# Shaping a minibinder against an excisionase-family DNA-binding protein

The starting design is an 83-residue minibinder that sets two helices against a DNA binding domain-containing protein of the excisionase family, from Sphingomonadaceae. All structures and outcomes here are computed, so each change in binding is a prediction rather than a measurement.

Target sequence: MIRKVKSEASVYASTDMVVASPLAVRVPQAVAMLGISRSKLYEFIQSGEIEIVKIGRATLLPVDGLGRFLEKHRNIQNPDA

Starting binder: SIAEQRATARALERIKNKVMAVLELLARHGEVDAGAEVLESKFIDLWLRFKRNPGEPRMARVVADLERELDAFIGRVKRRLGQ

Modelled complex:
Amino acid sequence: MIRKVKSEASVYASTDMVVASPLAVRVPQAVAMLGISRSKLYEFIQSGEIEIVKIGRATLLPVDGLGRFLEKHRNIQNPDA
Amino acid sequence: SIAEQRATARALERIKNKVMAVLELLARHGEVDAGAEVLESKFIDLWLRFKRNPGEPRMARVVADLERELDAFIGRVKRRLGQ
Repeated sequence: MIRKVKSEASVYASTDMVVASPLAVRVPQAVAMLGISRSKLYEFIQSGEIEIVKIGRATLLPVDGLGRFLEKHRNIQNPDA
Repeated sequence: SIAEQRATARALERIKNKVMAVLELLARHGEVDAGAEVLESKFIDLWLRFKRNPGEPRMARVVADLERELDAFIGRVKRRLGQ
């Protein structure tokens, strides 16, 4: 069982295996992970600050793109209108 | 035309608010609905297309079609939830 048992924290993402963390998430998960309103998420998607990928009828948000978004906003002090 | 583009922008804003409202209604009832996620994805797609090209041919029609589809879906959800 090579993939796993490394840490109990990752066992919930079980279709293997090996890889606990998703590469992309759907909108509800992205909202939860970022802790922003859904309306704000839409605005950042529209501005291109948050990347999306369409696969079929699904809108997915690459997790590394969410990370880049947070990095970009880490030191921003001025609210934009 | 500019008037058509303004009307389309307003329709997209209505759709956005309706999508968020139906998702909140479903969440209050402990429900996850794949159809709601599909409609949200369609909205996001049209929102981005409109930003890229507000004068795209037939955009107003496609947005109006989405609003009709969304209204029908909302009606079904409300009937299902006894609203």

From the binder's first helix, Lys16, Met20 and Leu23 lie against the target helix bearing Arg38, Ser39 and Tyr42. The second binder helix supplies the rest of the interface. Its Glu37 and Glu40 form salt bridges with target Arg26 and Arg38, respectively, and its Ser41 hydrogen bonds to target Arg57 and Thr59. Binder Phe43 and Ile44 rest against target Tyr42, while binder Trp47, Leu48 and Lys51 gather around target Gln46.

A script chooses the replacements, and each trial is built on and compared with the current lead, the best design up to that point.

## Trial 1: K16Y and D45E

Together, K16Y and D45E are predicted to be strongly deleterious. In the starting design, binder Lys16 on the first helix leans on target Tyr42, and binder Asp45 on the second only grazes target Lys54. The variant cannot be placed reliably on the target, so there are no new contacts to inspect. A rigid ring may fit poorly where a flexible lysine lay, but the two replacements cannot be judged separately.

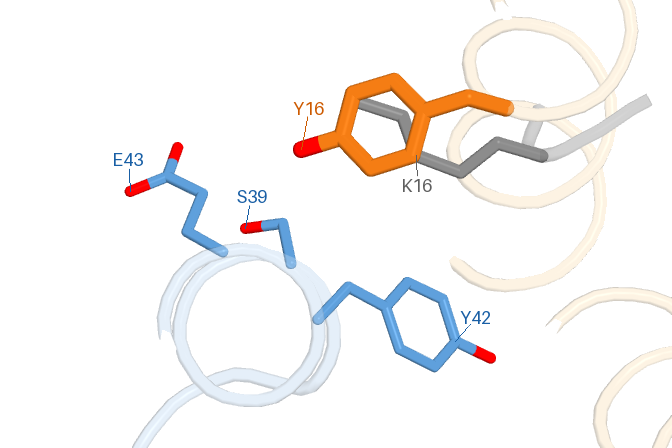
K16Y beside target Ser39, Tyr42 and Glu43, with the old side chain in gray, the new one in orange and target residues in blue. Throughout, dashed lines are the polar contacts of just the one model drawn; the discussion ignores those that don't recur across predictions.

## Trial 2: F43Y

With F43Y, the modelled interface deteriorates. Binder position 43, on the second helix, touches target Tyr42 with either ring, and the added hydroxyl gains no hydrogen bond to the target. Further along, binder Leu48 loses its contact with target Ile45. The extra polar group may shift the helix a little while offering nothing in return.

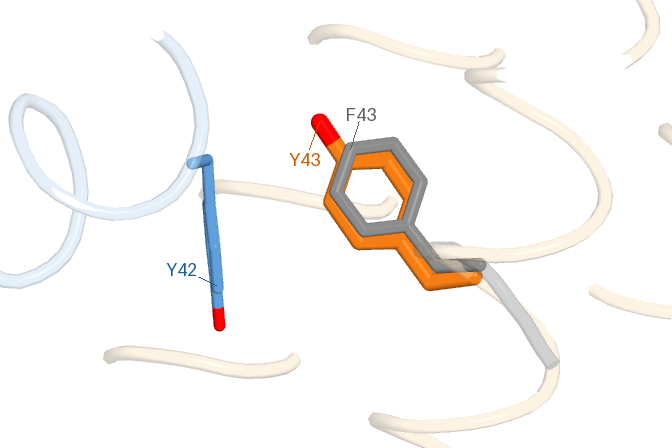
F43Y with target Tyr42.

## Trial 3: K16R and E40R

The pair K16R and E40R is expected to hurt badly, and the complex no longer has a trustworthy arrangement. Arginine keeps the charge of binder Lys16, but at binder position 40 it reverses the charge of a well-connected residue. Glu40 touches target Val27 and Tyr42, hydrogen bonds to that tyrosine and pairs with target Arg38. Setting one arginine against another is the likelier problem, although this trial does not isolate it.

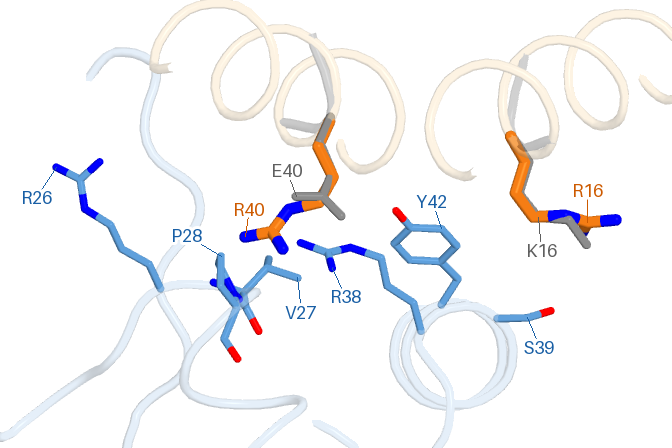
E40R and K16R laid onto the earlier design's pose, with target Arg26, Val27, Pro28, Arg38, Ser39 and Tyr42.

## Trial 4: F43Y and L48E

Combining F43Y with L48E is predicted to be very harmful. Binder Leu48, on the second helix, sits against target Ile45, Gln46 and Ile52, whereas glutamate only brushes the two isoleucines. Binder Tyr43 keeps its contact with target Tyr42 and now hydrogen bonds to target Gln46, but binder Ser41 loses its bond to the backbone of target Thr59.

F43Y alone is less damaging, which suggests that L48E adds to the loss. A carboxylate is a poor partner for two hydrocarbon side chains.

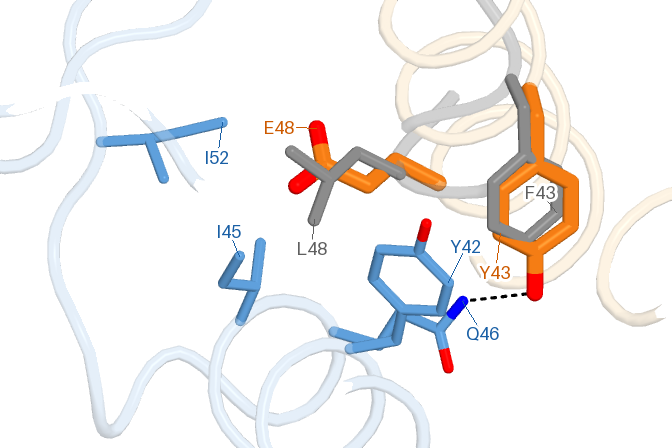
L48E and F43Y with target Tyr42, Ile45, Gln46 and Ile52.

## Trial 5: K51S

K51S is predicted to be beneficial, and this variant becomes the current lead. Binder Lys51, on the second helix, touches target Gln46 and hydrogen bonds to its backbone. Serine keeps the contact without the bond, and binder Trp47 also loses its hydrogen bond to target Gln46.

These contacts do not explain the gain. One possibility is that a short, neutral side chain is easier to accommodate here than a long, charged one.

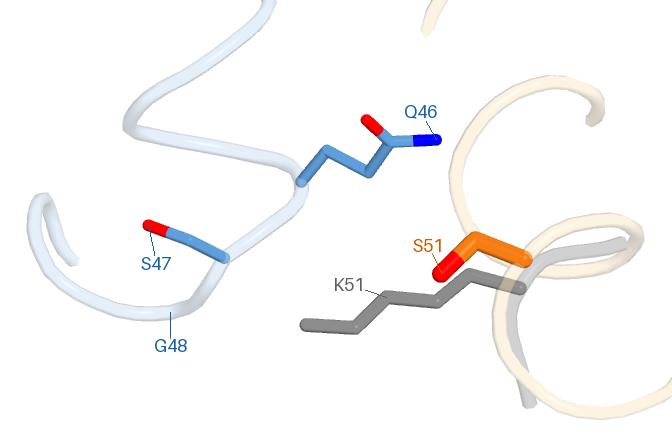
K51S with target Gln46, Ser47 and Gly48.

## Trial 6: I44Y

I44Y is expected to hurt a great deal. In the current lead, binder Ile44 reaches from the middle of the interface to both Tyr42 on a target helix and Thr59 on a target strand. With tyrosine there, no dependable binding arrangement emerges. A space that suits a compact, branched side chain may be too tight for a long aromatic one.

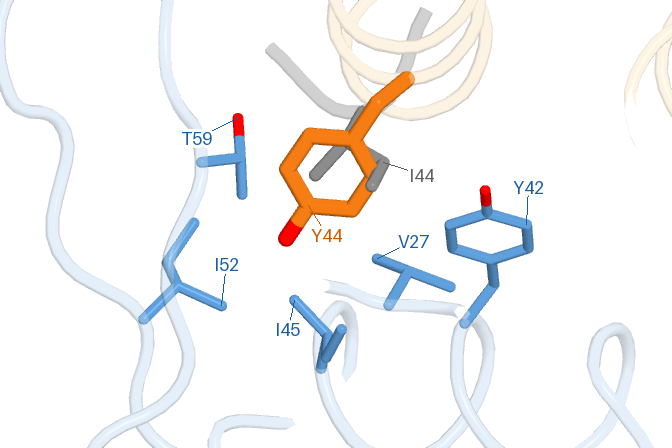
I44Y among target Val27, Tyr42, Ile45, Ile52 and Thr59.

## Trial 7: K16R and F43Y

The design carrying K16R and F43Y is predicted to bind more weakly than the current lead. Both binder positions contact target Tyr42 before and after, so the contacts show no clear cause. The loss resembles that of F43Y alone in trial 2, and Arg16 evidently does not rescue it. Because this variant still docks with Arg16, E40R looks more likely to be the main trouble in trial 3.

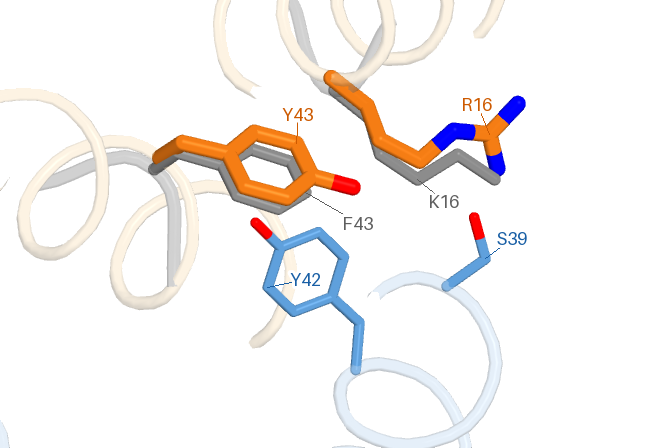
K16R and F43Y with target Ser39 and Tyr42.

## Trial 8: E40V and F43H

The modelled interface deteriorates sharply with E40V and F43H, and the binder's position becomes uncertain. Valine cannot make the salt bridge to target Arg38 or the hydrogen bond to target Tyr42 that binder Glu40 provides. Histidine offers that same tyrosine a smaller, more polar ring than binder Phe43 does. Either replacement could be responsible, or both.

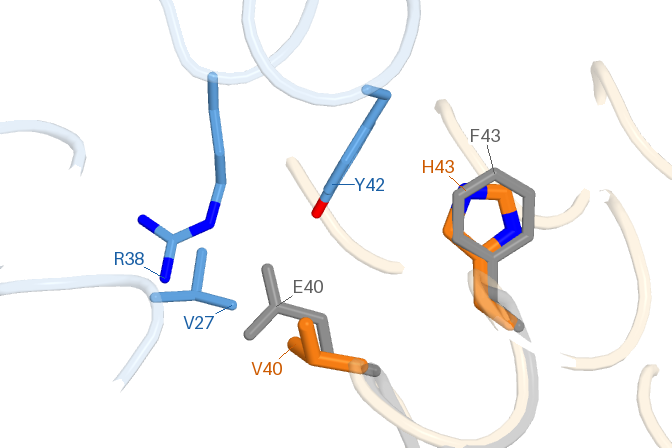
E40V and F43H laid onto the earlier design's pose, with target Val27, Arg38 and Tyr42.

## Trial 9: M20N

M20N on its own is predicted to be highly deleterious. Binder Met20 stretches from the first helix across target Arg38, Ser39 and Tyr42. Asparagine still touches Arg38 and gains a hydrogen bond to Ser39, but it no longer reaches Tyr42. Binder Leu48 also comes away from target Ile52. The new polar bond apparently cannot make up for the broad nonpolar contact of methionine.

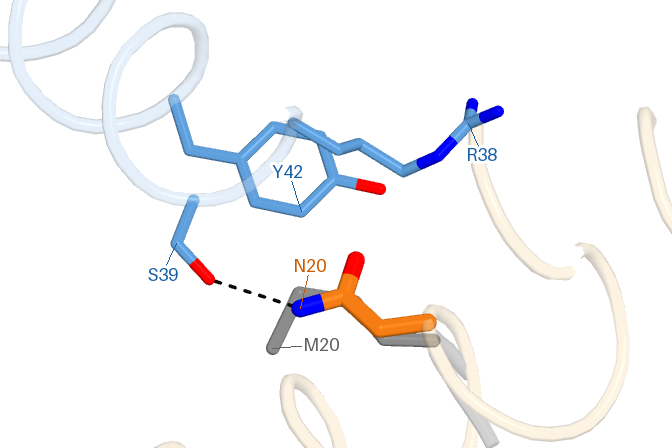
M20N with target Arg38, Ser39 and Tyr42.

## Trial 10: M20E and A27E

Introducing M20E and A27E in the first helix is predicted to be harmful. Binder Glu20 retains methionine's contacts with target Arg38, Ser39 and Tyr42 and adds a hydrogen bond to the Ser39 backbone. Binder position 27, which has no stable target contact as alanine, gains a salt bridge to target Arg38.

More polar contacts therefore need not mean a better design. The cost of stripping water from a charge at position 20 may outweigh them, but neither replacement is tested alone.

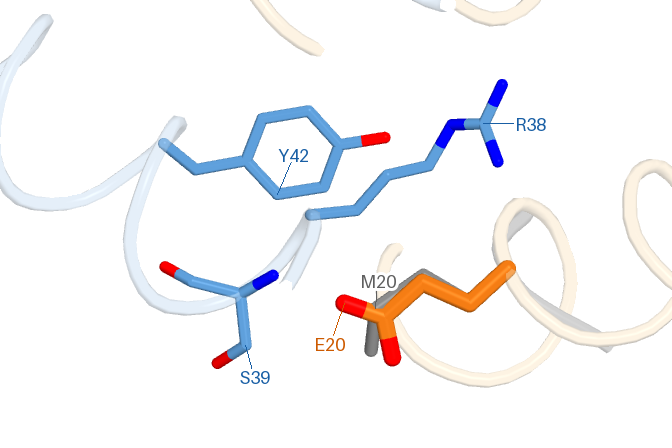
M20E with target Arg38, Ser39 and Tyr42.

## Trial 11: E40I

With only E40I, the binder is predicted to bind far more weakly, and it finds no convincing placement. Isoleucine could in principle lie against target Val27 and Tyr42 as binder Glu40 does, but it can neither pair with target Arg38 nor accept the tyrosine's hydrogen bond. This isolates position 40 and, with the arginine and valine variants, suggests that the carboxylate anchors the interface.

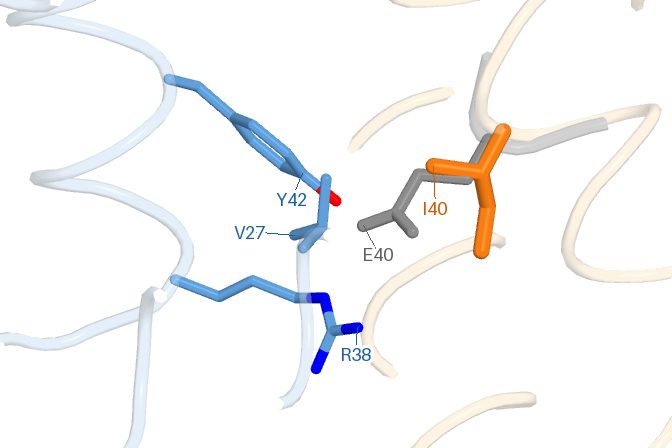
E40I laid onto the earlier design's pose, with target Val27, Arg38 and Tyr42.

## Trial 12: F43V

F43V is expected to hurt severely. Binder Phe43 presents a broad ring to target Tyr42, and with valine the complex cannot be modelled with confidence. Valine is nonpolar too, but it is much shorter and less favorable in a helix. Taken with the tyrosine results, this points to a preference for a large ring without a polar group.

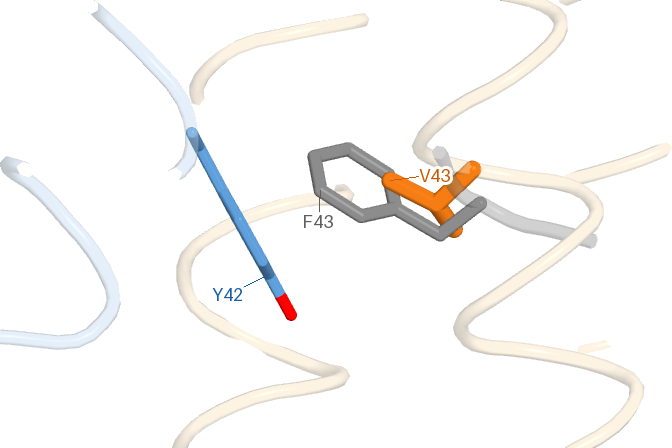
F43V with target Tyr42.

## Trial 13: K16P

K16P is predicted to be very harmful. Proline at binder position 16 still touches target Tyr42, as lysine does, and binder Trp47 gains a contact with that ring. However, binder Val38 leaves target Arg57, binder Ser41 loses its hydrogen bond to the Arg57 backbone, and binder Leu48 leaves target Gln46.

Proline lacks the backbone NH that helical hydrogen bonding needs. It may distort the first helix and so change how the second is seated.

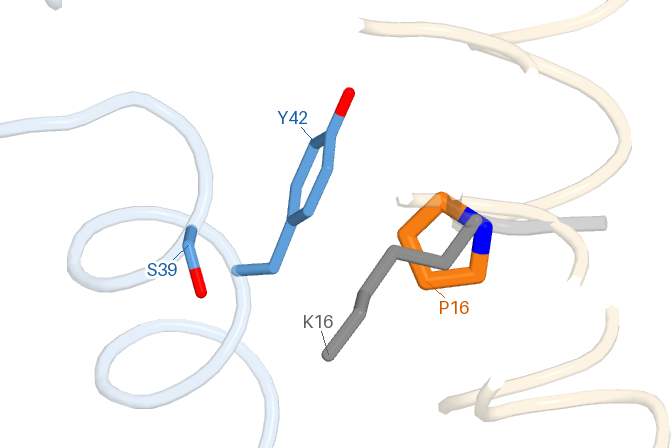
K16P with target Ser39 and Tyr42.

## Trial 14: I44F

Under I44F the modelled interface deteriorates greatly. Binder Ile44 fits against target Tyr42 and Thr59, while phenylalanine leaves the docking unresolved, just as tyrosine does. Since phenylalanine has no hydroxyl, the size and shape of the ring are the probable obstacle in both cases.

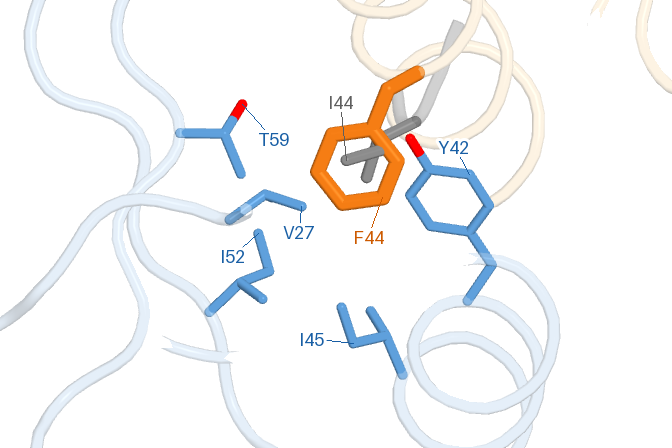
I44F among target Val27, Tyr42, Ile45, Ile52 and Thr59.

## Trial 15: Q5E and W47M

Q5E together with W47M is predicted to be helpful, and both replacements join K51S in the current lead. Binder position 5, early in the first helix, makes no lasting target contact as either glutamine or glutamate. On the second helix, binder Trp47 touches only target Gln46, whereas Met47 reaches target Tyr42, Ile45 and Gln46.

A flexible side chain may follow this surface better than a rigid indole. That makes W47M the more plausible source of the gain, though a contribution from Q5E, perhaps through overall charge, cannot be excluded.

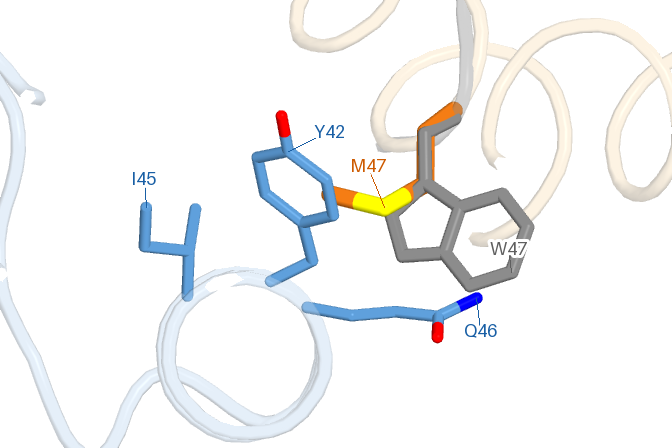
W47M with target Tyr42, Ile45 and Gln46.

## Trial 16: M20A and M47Q

The combination of M20A and M47Q is predicted to be deleterious. Binder Ala20 keeps the contact with target Arg38 but loses Ser39 and Tyr42. Binder Gln47 keeps target Gln46 but loses Tyr42 and Ile45. In exchange, binder Ile44 gains a contact with target Ile45, and binder Ser51 hydrogen bonds to target Gln46.

Both replacements withdraw nonpolar surface from target Tyr42, a likely reason for the loss, but their shares cannot be separated. The pair does less harm than M20N in trial 9, so side-chain length alone probably does not account for position 20.

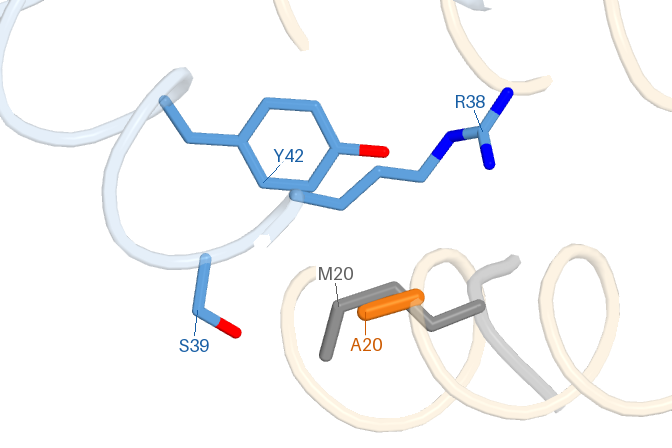
M20A with target Arg38, Ser39 and Tyr42.

## The final design

The best design overall is the one from trial 15, carrying Q5E, W47M and K51S. It is predicted to bind much more tightly than the starting design, and its interface is modelled with confidence.

Final binder: SIAEERATARALERIKNKVMAVLELLARHGEVDAGAEVLESKFIDLMLRFSRNPGEPRMARVVADLERELDAFIGRVKRRLGQ

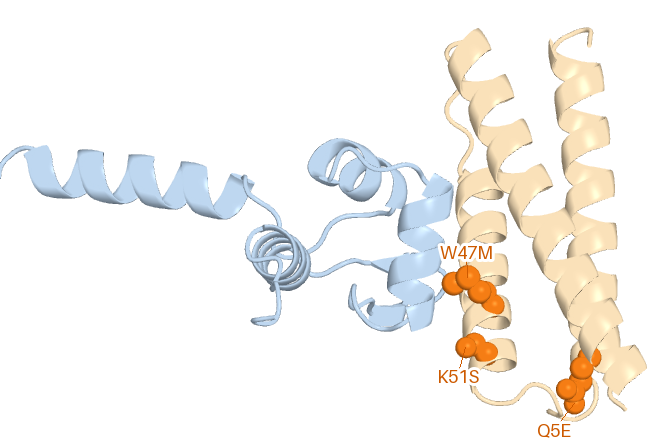
The whole final complex, with the target in pale blue, the binder in pale orange and the side chains that differ from the start as orange spheres.

## What this target wants from a binder

The predictions favor a binder that surrounds target Tyr42 with well-fitted side chains. That means methionine at binder position 20, phenylalanine at 43 and a compact isoleucine at 44, with lysine retained at 16. They also favor glutamate at binder position 40, where it engages both target Tyr42 and Arg38.

Further along, the favored design has leucine at binder position 48 against target Ile45 and Ile52, and a small serine at 51 beside target Gln46. A flexible methionine appears to suit 47, though it is introduced only together with Q5E.

Other binder contacts persist but are never varied, so their preferences remain untested. Leu23 meets target Arg38, Glu37 pairs with target Arg26, and Val38 touches target Arg57. Binder Ser41 hydrogen bonds to target Arg57 and Thr59 and, through its backbone in the final model, to target Lys54.

The predictions argue against losing the carboxylate at binder position 40, putting an aromatic ring at 44, shrinking 43 or adding a hydroxyl to it, and placing proline at 16. They also disfavor variants with polar side chains at 20 or 48. On this target, an extra hydrogen bond or salt bridge does not appear to repay the loss of a good nonpolar fit.